# An antibody Fv against an MbcA/ParS/Xre antitoxin

A tryptophan ends the target chain, presenting a broad aromatic ring beside a lysine and a valine. The target is an MbcA/ParS/Xre antitoxin family protein from Pseudomonadaceae, possibly a single domain of it. All structures and binding outcomes here are computed, not measured at the bench.

Target: MLLALLWDKAWPSQGKPKWISTRRVRALAKAVNQSAIEIFGNQKETERWLKAPNKALGGNSPASLCKTEDGAIQVRRVLHAVKW

Starting Fv: VH: EVQLVESGGGLIQPGGSLRLSCVVSGFNSDAYFLSWIRQAPGKGLEWVSVIFPGGSTSYADSVKGRFTISRDSSQNTLYLQMNSLRAEDTAVYYCARGAGPLNAWGQGTLVTVSS VL: DIQMTQSPSPLSASVGDRVTITCQASQDIGNKLNWYQQKPGKAPKLLIHDASSLQAGVPSRFSGSGSGTDFTFTISSLQPEDIATYYCQQFKNGRYTFGGGTKVEIK

Modelled complex:
């Protein structure tokens, strides 16, 4: 763990380091998954929704959009609407 | 304005079939959880069926195998096909929206199953 | 299926009384319990979602609390317009369950 963090700090300093963005994206994706489990009531239906093409997301699956920070934020917004 | 309007209720004999409709407006029906809930005269609320945003369905044990929930996205309409009707299916049938909290309801349609 | 047990049923109280209705789930449902009011001839109305969150436009005399298996719905000062039947409800594993209902009447 510590060596991995030190290794990541050697990355170019132009803009936000990739490893910080990757960690944030992973955290957002985890939060989306947890919220979806609470809304859909089980893991199976959550995975089904995350993997299916979604019209409110321009035909992209929620899972594919959760690979970027902006995509994950967009999925979270759509998921909030789905609850209601 | 979110609105749900049920129709298709009526008097039917035991063993008969009936299809209920719920026309929705103010939202895209295929993006939401939609349920049928029924209430027998003088009795409590009983959930009947739900259709998920992805099209998966679930049913109460009392109706499984006899009732089918579906929707037509192009008409923004939810359906409940009821087969092999029994006297205990007599109820007001509501459609409702929500993935837990049901915050939008129709006014209900009465189904009476009697000889 | 998760069973939802409501009590009391029925309930008689005077205007101005504090009214308490309880709902017990047969297994842990976290805070995922909702409360509805239903008047005769009308569809149910959602009052409280996720145990304690009040819906917009619902008077502040209504409140909810609890988590896990034991939940409480309270009317702090009963008004004549609060005569109705109240239901708790949960959703888990693709199935909704309502409590049996509590009819609130004025003495």
């Amino acid at each position: 763990m510590l060596l991995a963090l030190l290794w990541d700090k050697a990355w170019p300093s132009q803009g936000k380091p990739k490893w910080i963005s990757t960690r944030r994206v992973r955290a957002l994706a985890k939060a989306v998954n947890q919220s979806a489990i609470e809304i859909f009531g089980n893991q199976k239906e959550t995975e089904r929704w995350l993997k299916a093409p979604n019209k409110a997301l321009g035909g992209n699956s929620p899972a594919s959009l959760c690979k970027t920070e902006d995509g994950a934020i967009q999925v979270r917004r759509v998921l909030h609407a789905v609850k209601w | 304005e979110v609105q749900l309007v049920e129709s298709g209720g009526g008097l039917i004999q035991p063993g008969g079939s009936l299809r209920l409709s719920c026309v929705v407006s103010g939202f895209n029906s295929d993006a939401y959880f939609l349920s049928w809930i029924r209430q027998a005269p003088g009795k409590g609320l009983e959930w009947v069926s739900v259709i998920f945003p992805g099209g998966s369905t679930s049913y109460a044990d009392s109706v499984k195998g006899r009732f089918t929930i579906s929707r037509d996205s192009s008409q923004n309409t939810l359906y409940l096909q009821m087969n092999s009707l029994r006297a205990e299916d007599t109820a007001v049938y509501y459609c409702a929206r929500g993935a837990g909290p049901l915050n939008a309801w129709g006014q209900g349609t009465l189904v009476t199953v009697s000889s | 299926d998760i069973q939802m047990t409501q009590s009391p049923s029925p309930l008689s109280a005077s205007v101005g009384d504090r009214v308490t209705i309880t709902c017990q789930a047969s297994q842990d449902i976290g805070n995922k319990l909702n409360w509805y009011q239903q008047k005769p001839g009308k569809a149910p109305k959602l009052l409280i979602h996720d145990a304690s969150s009040l819906q917009a436009g619902v008077p502040s005399r209504f409140s909810g609390s609890g988590s896990g298996t034991d939940f409480t719905f309270t009317i702090s000062s009963l008004q004549p317009e609060d005569i109705a039947t109240y239901y708790c409800q949960q959703f888990k594993n693709g199935r909704y369950t309502f409590g049996g209902g509590t009819k609130v009447e004025i003495k």

Numbering is sequential along each chain. Antibody residues carry VH or VL, and all others belong to the target.

In the starting model, VH Tyr32, VH Arg97, VH Pro101, VH Asn103 and VL His49 surround that tryptophan, Trp84. VL Asp50 forms a salt bridge with Lys83, while VH Phe33 lies against Ile39, Phe40 and Val82. Each design modifies the running best, initially this Fv.

## The CDR loops and the target's helices

VH Ala99Leu, VL His49Met and VL Phe91Leu: predicted binding falls sharply. Originally, VH Ala99 makes a backbone hydrogen bond with Lys83, VL His49 contacts Trp84, and VL Phe91 brushes Ile39 and Phe40. The variant cannot be placed reliably, so the cause remains open.

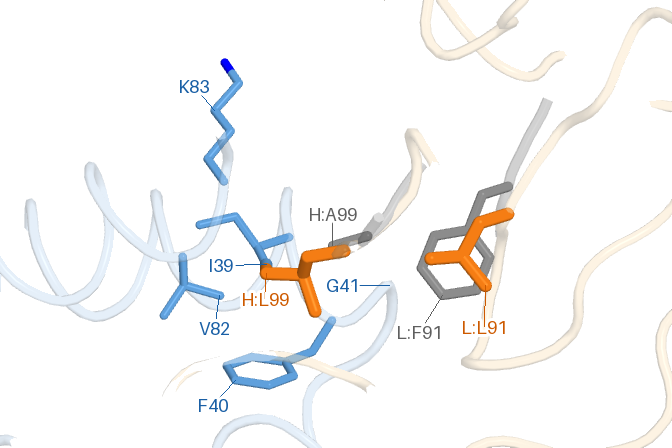
VH Ala99Leu and VL Phe91Leu near Ile39, Phe40 and Lys83, with old side chains gray, new ones orange and target residues blue. The close-ups each come from a single predicted structure, whose polar contacts are dashed; the discussion ignores those that don't recur across predictions.

Modelling VH Ala31Leu with VH Gly54Ala suggests better binding. VH residue 31 trades a glancing contact with Val82 for packing against Ala56, and the new methyl at VH 54 rests on Arg48, which glycine only grazed. Both plausibly fill space at the rim, although VH Phe33 loses Ile39. Both changes enter the running best.

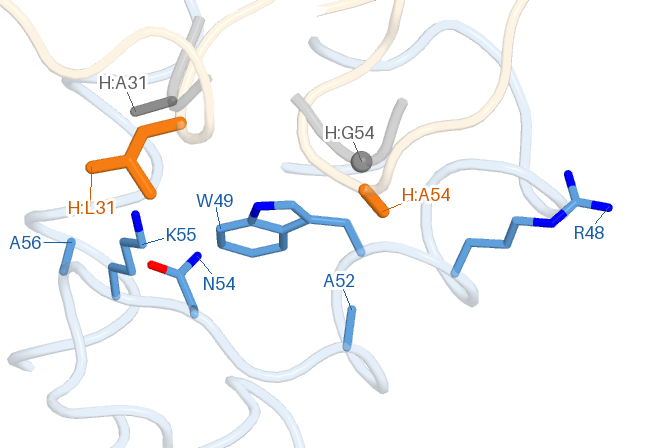
VH Ala31Leu and VH Gly54Ala beside Arg48, Trp49 and Ala56.

The design with VH Arg97Thr and VH Asn103Phe is predicted to bind far more loosely than the running best. Phenylalanine keeps contact with Trp84, but threonine loses both the arginine's packing and its hydrogen bond to the Trp84 backbone, probably for lack of reach. New contacts from VH Leu31 do not compensate.

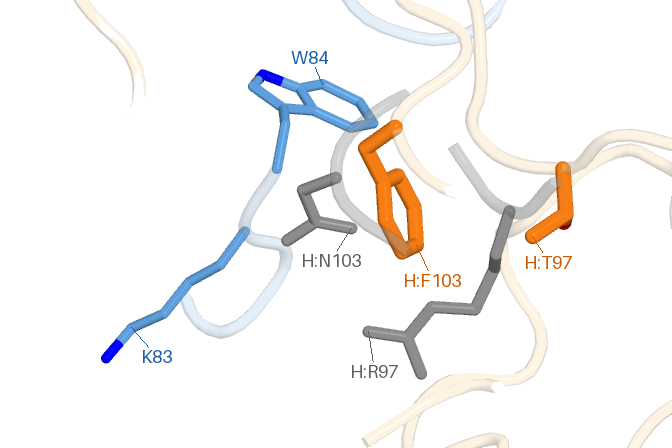
VH Arg97Thr and VH Asn103Phe beside Lys83 and Trp84.

With VH Ser56Gly and VH Ala99Ser, the Fv is expected to bind better. Glycine gives up hydrogen bonds to Glu45 and Arg48. VH Ser99 keeps the backbone pairing with Lys83, adds a hydrogen bond to that backbone and touches Ile39, so a small hydroxyl seems well suited here. VH Phe33 also regains Ile39, and VL Asn93 forms a backbone hydrogen bond with Gly41. The pair is carried forward.

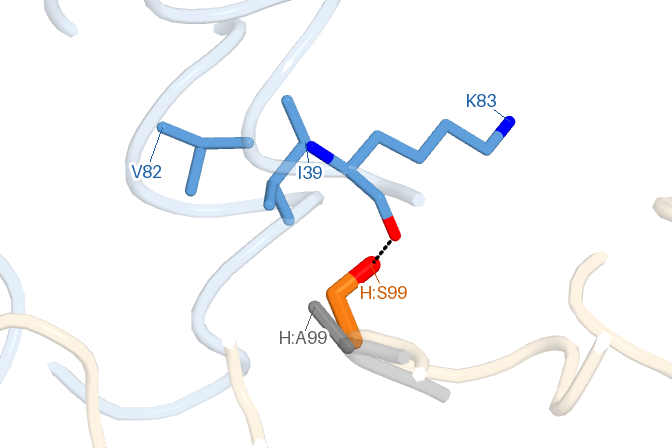
VH Ala99Ser among Ile39, Val82 and Lys83.

## The rim and the charged contacts

Here VH Leu31Val and VH Gly56Ala greatly lower predicted binding. The shorter valine only skims Ala56, where leucine sat snugly, while the alanine at VH 56 gains contact with Arg48. Lost reach may matter, but these modest shifts hardly explain so large a drop.

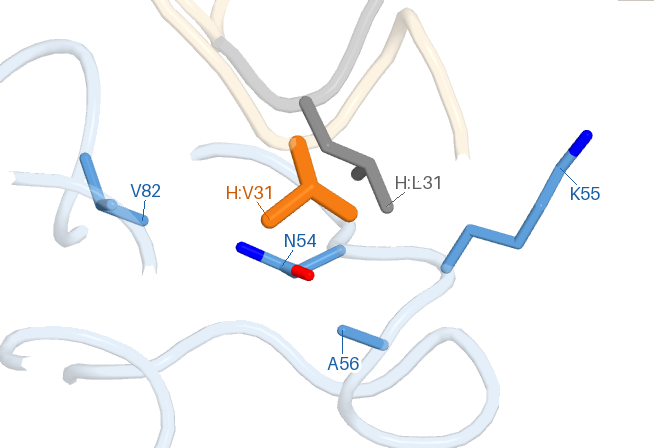
VH Leu31Val near Lys55, Ala56 and Val82.

For VH Ala54Asp with VL Asp50Leu, computed binding goes down steeply, and no dependable complex emerges. Leucine cannot replace the salt bridge from VL Asp50 to Lys83. Aspartate might seem a match for Arg48, but the alanine it replaces also lies against Trp49, where burying a charge could be costly.

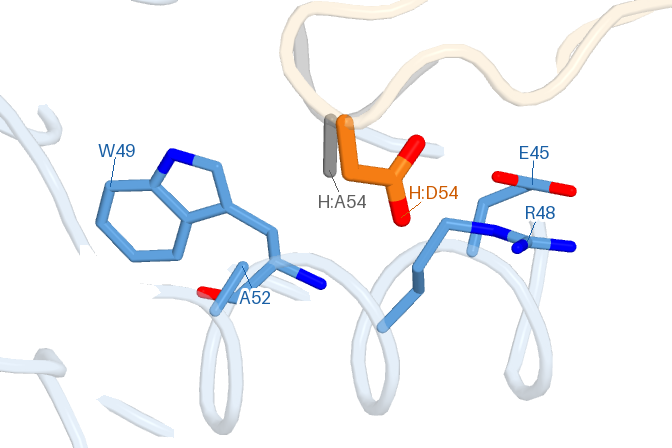
VH Ala54Asp, overlaid on the earlier design's pose, near Glu45, Arg48 and Trp49.

Prediction for VH Tyr32Asp with VH Ser99Gln suggests much poorer binding. Aspartate loses the tyrosine's contact with Trp84. Glutamine touches Ile39 and Trp84 but forfeits the serine's hydrogen bonds to Lys83, perhaps because it is too long to let the backbones meet. The salt bridge from VH Asp30 to Lys55 also disappears.

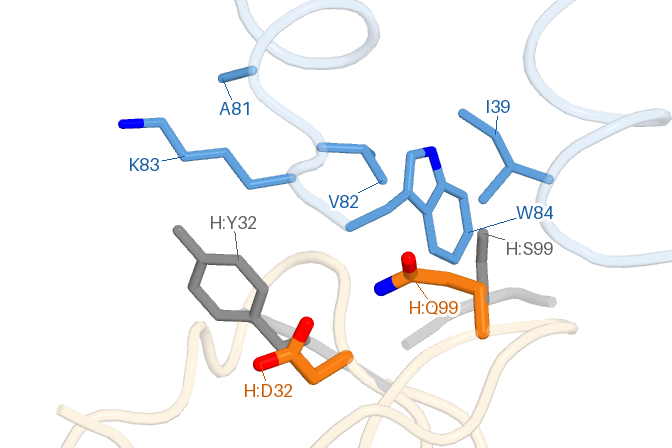
VH Tyr32Asp and VH Ser99Gln around Ile39, Lys83 and Trp84.

The VH Asn28Thr and VH Gly56Tyr design is likely a looser binder than the running best, according to the model. Threonine loses a faint contact with Lys55. Tyrosine settles against Glu45, which glycine scarcely reached, but VL Asn93 loses its hydrogen bond to Gly41. The added bulk may shift the Fv on the target.

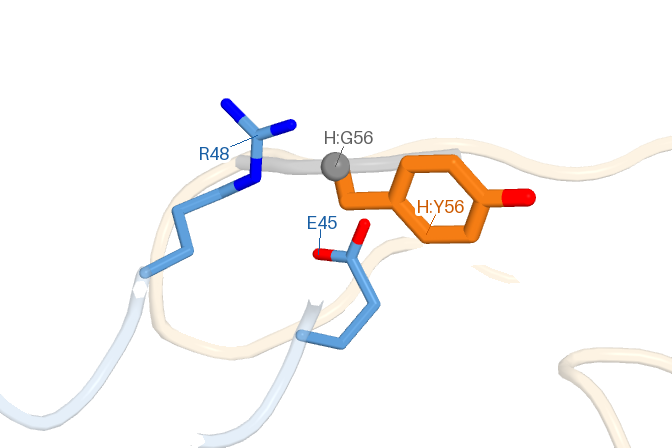
VH Gly56Tyr beside Glu45 and Arg48.

## Around Lys83, Trp84 and Lys55

Given VH Tyr32Met, VH Arg97Leu and VL Asp50Trp, the Fv is expected to bind far worse. Both new VH side chains still touch Trp84, and the tryptophan lies against Glu38 and Lys83. However, the arginine's hydrogen bond, the aspartate's salt bridge and the backbone pairing of VH Ser99 with Lys83 all vanish. Hydrophobic contact appears a poor substitute for these polar links.

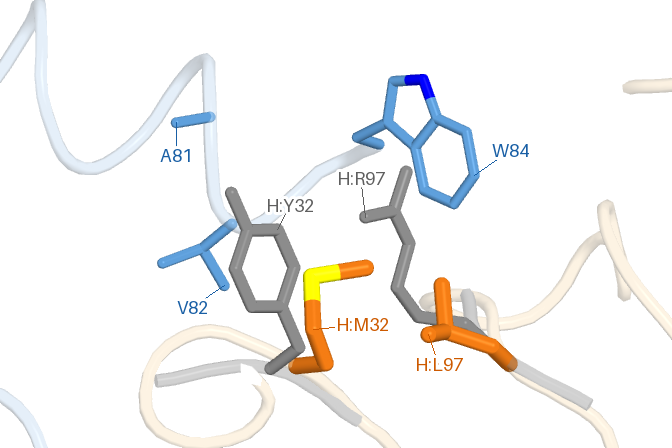
VH Tyr32Met and VH Arg97Leu near Ala81, Val82 and Trp84.

Here VH Pro53Glu, VH Ser99Leu and VL Phe91Lys lower predicted binding drastically, leaving the docking uncertain. VH Pro53 and VL Phe91 both contact Phe40 in the running best, so the changes would put charges beside a nonpolar ring. Leucine also removes the hydroxyl at VH 99 and may crowd Lys83.

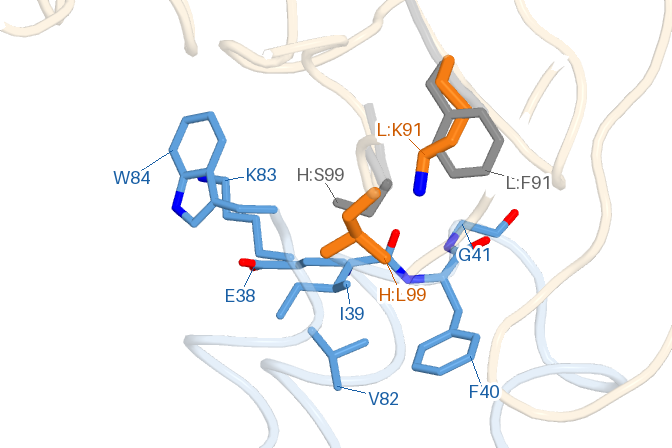
VL Phe91Lys and VH Ser99Leu, overlaid on the earlier design's pose, near Ile39, Phe40 and Lys83.

VH Asn28Asp, VH Asn103Ala and VL Asn31Lys: predicted binding goes up. Aspartate turns a faint contact with Lys55 into a salt bridge, a plausible source of the gain. Alanine preserves contact with Trp84, VH Tyr32 adds Val82, and VL residue 31 has no lasting target contact before or after. Their separate contributions are unknown, and all three join the running best.

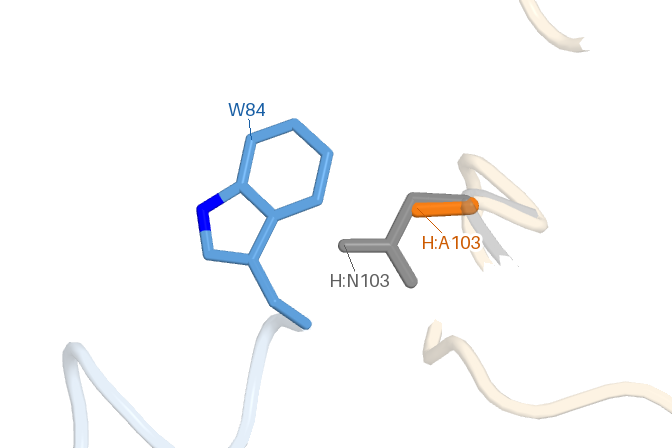
VH Asn103Ala beside Trp84.

Modelling VH Leu31Phe with VH Gly98Ile points to much poorer binding. Phenylalanine keeps Ala56 and adds Lys55, but isoleucine loses the glycine's light touch on Lys83 and Trp84. VH Tyr32 and VH Arg97 also stop packing against Trp84, suggesting that a side chain at VH 98 disturbs its neighbours.

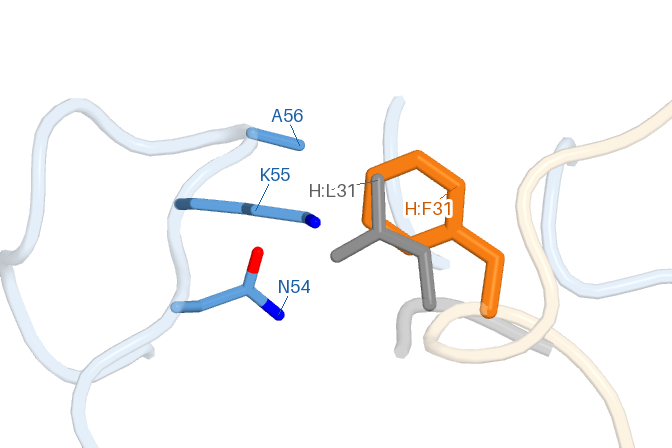
VH Leu31Phe beside Asn54, Lys55 and Ala56.

## The hydrophobic patch and its edges

The design carrying VH Phe33Met and VH Gly98Ser is predicted to be far looser than the running best. Methionine retains Phe40 but loses Ile39 and Val82, which the ring spanned. Serine makes no lasting contact, and VH Tyr32 again leaves Trp84, consistent with a preference for glycine at VH 98.

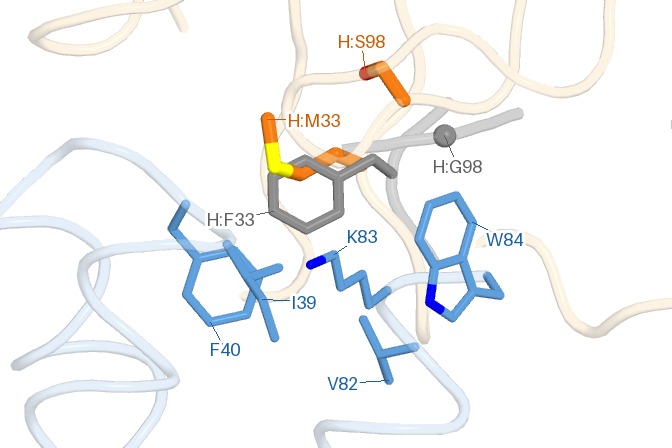
VH Phe33Met and VH Gly98Ser near Ile39, Phe40, Val82 and Trp84.

With VH Tyr32Ser and VH Phe33Tyr, expected binding is much worse, and the model finds no convincing placement. Serine removes the ring that touches Val82 and Trp84. Tyrosine would bring a hydroxyl into the nonpolar patch of Ile39, Phe40 and Val82. Either could be responsible.

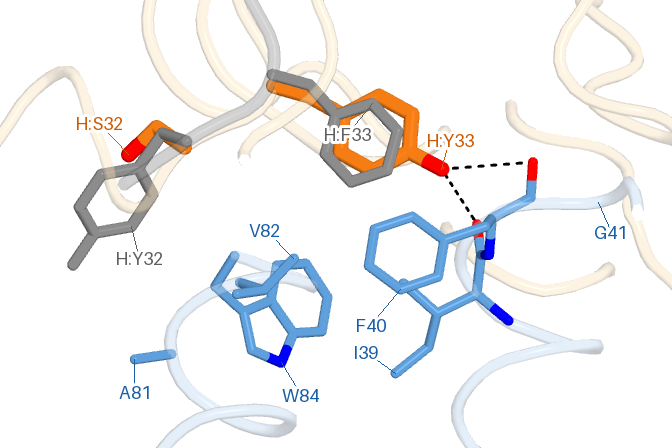
VH Tyr32Ser and VH Phe33Tyr near Ile39, Phe40, Val82 and Trp84.

Here VH Phe33His and VH Phe52Met lower predicted binding. Methionine preserves the contacts of VH 52 with Phe40 and Glu45, whereas histidine keeps Phe40 but loses Ile39 and Val82. A smaller, more polar ring seems unable to cover the patch.

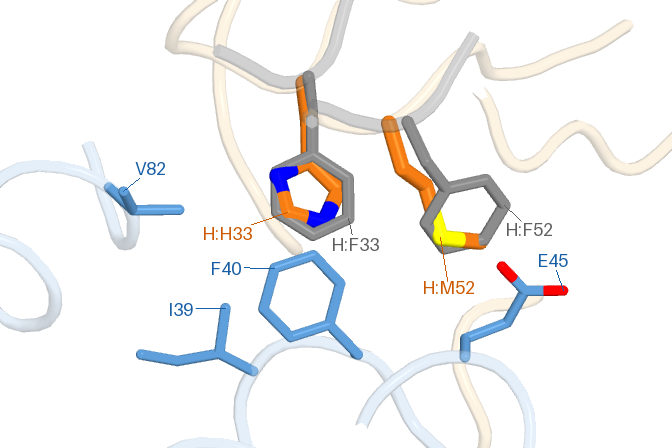
VH Phe33His and VH Phe52Met among Ile39, Phe40, Glu45 and Val82.

For VH Gly56Tyr with VH Arg97Thr, computed binding drops heavily, and no trustworthy pose results. The design adds bulk where glycine skirts Glu45 and Arg48, and removes the arginine that holds Trp84. Each change has already appeared in a design predicted to be weaker, though never alone.

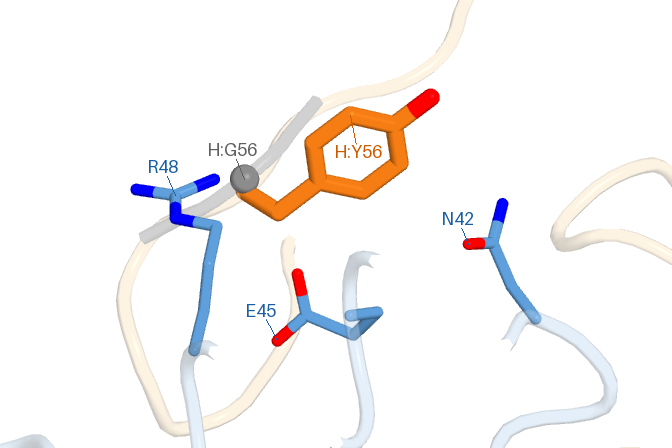
VH Gly56Tyr near Asn42, Glu45 and Arg48.

Prediction for VH Leu31Phe, VH Pro53Lys and VL Lys92Tyr suggests far poorer binding. The original residues respectively contact Ala56, nestle against Phe40 and Trp49, and brush Gly41. With no reliable structure to inspect, a charge beside those aromatic rings is only one possible explanation.

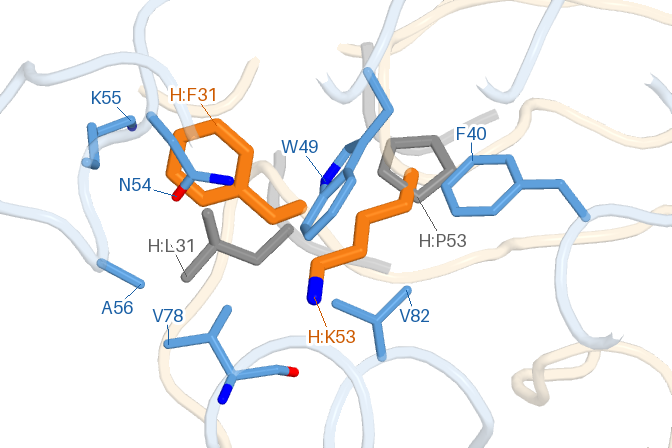
VH Leu31Phe and VH Pro53Lys, overlaid on the earlier design's pose, near Phe40, Trp49 and Ala56.

## What the target wants

The best design overall combines VH Asn28Asp, Ala31Leu, Gly54Ala, Ser56Gly, Ala99Ser and Asn103Ala with VL Asn31Lys. It is predicted to bind far better than the starting Fv, with a confidently modelled interface.

Final Fv: VH: EVQLVESGGGLIQPGGSLRLSCVVSGFDSDLYFLSWIRQAPGKGLEWVSVIFPAGGTSYADSVKGRFTISRDSSQNTLYLQMNSLRAEDTAVYYCARGSGPLAAWGQGTLVTVSS VL: DIQMTQSPSPLSASVGDRVTITCQASQDIGKKLNWYQQKPGKAPKLLIHDASSLQAGVPSRFSGSGSGTDFTFTISSLQPEDIATYYCQQFKNGRYTFGGGTKVEIK

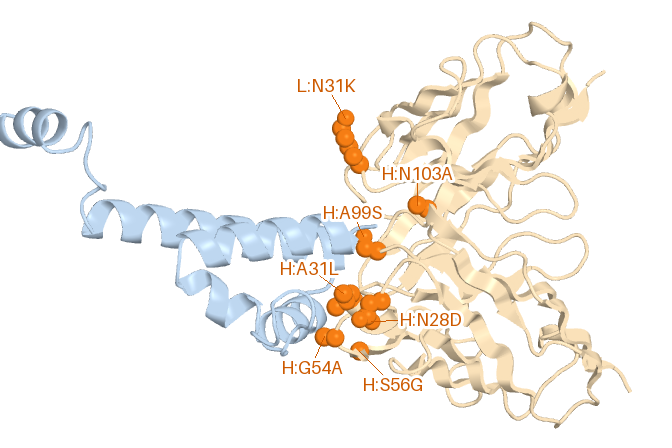
The whole final complex, with the target pale blue, the Fv pale orange and side chains that differ from the start as orange spheres.

Because the changes come in groups, individual preferences remain inferences. At Trp84, the predictions favor an aromatic VH Tyr32 and a long hydrogen-bond donor in VH Arg97, with alanine sufficient at VH 103. At Lys83, they favor a small VH Ser99 that binds the backbone and an acidic VL Asp50 that meets the charge.

Over Ile39, Phe40 and Val82, the predictions favor phenylalanine at VH 33, with nonpolar VH Phe52, VH Pro53 and VL Phe91 also covering Phe40. At the rim, they favor leucine at VH 31 against Ala56, alanine at VH 54 against Arg48 and Trp49, and aspartates at VH 28 and 30 facing Lys55.

They disfavor charges beside Phe40 and Trp49, replacement of the glycines at VH 56 and 98, bulk at VH 99, and trading the polar links to Lys83 and Trp84 for hydrophobic contact alone.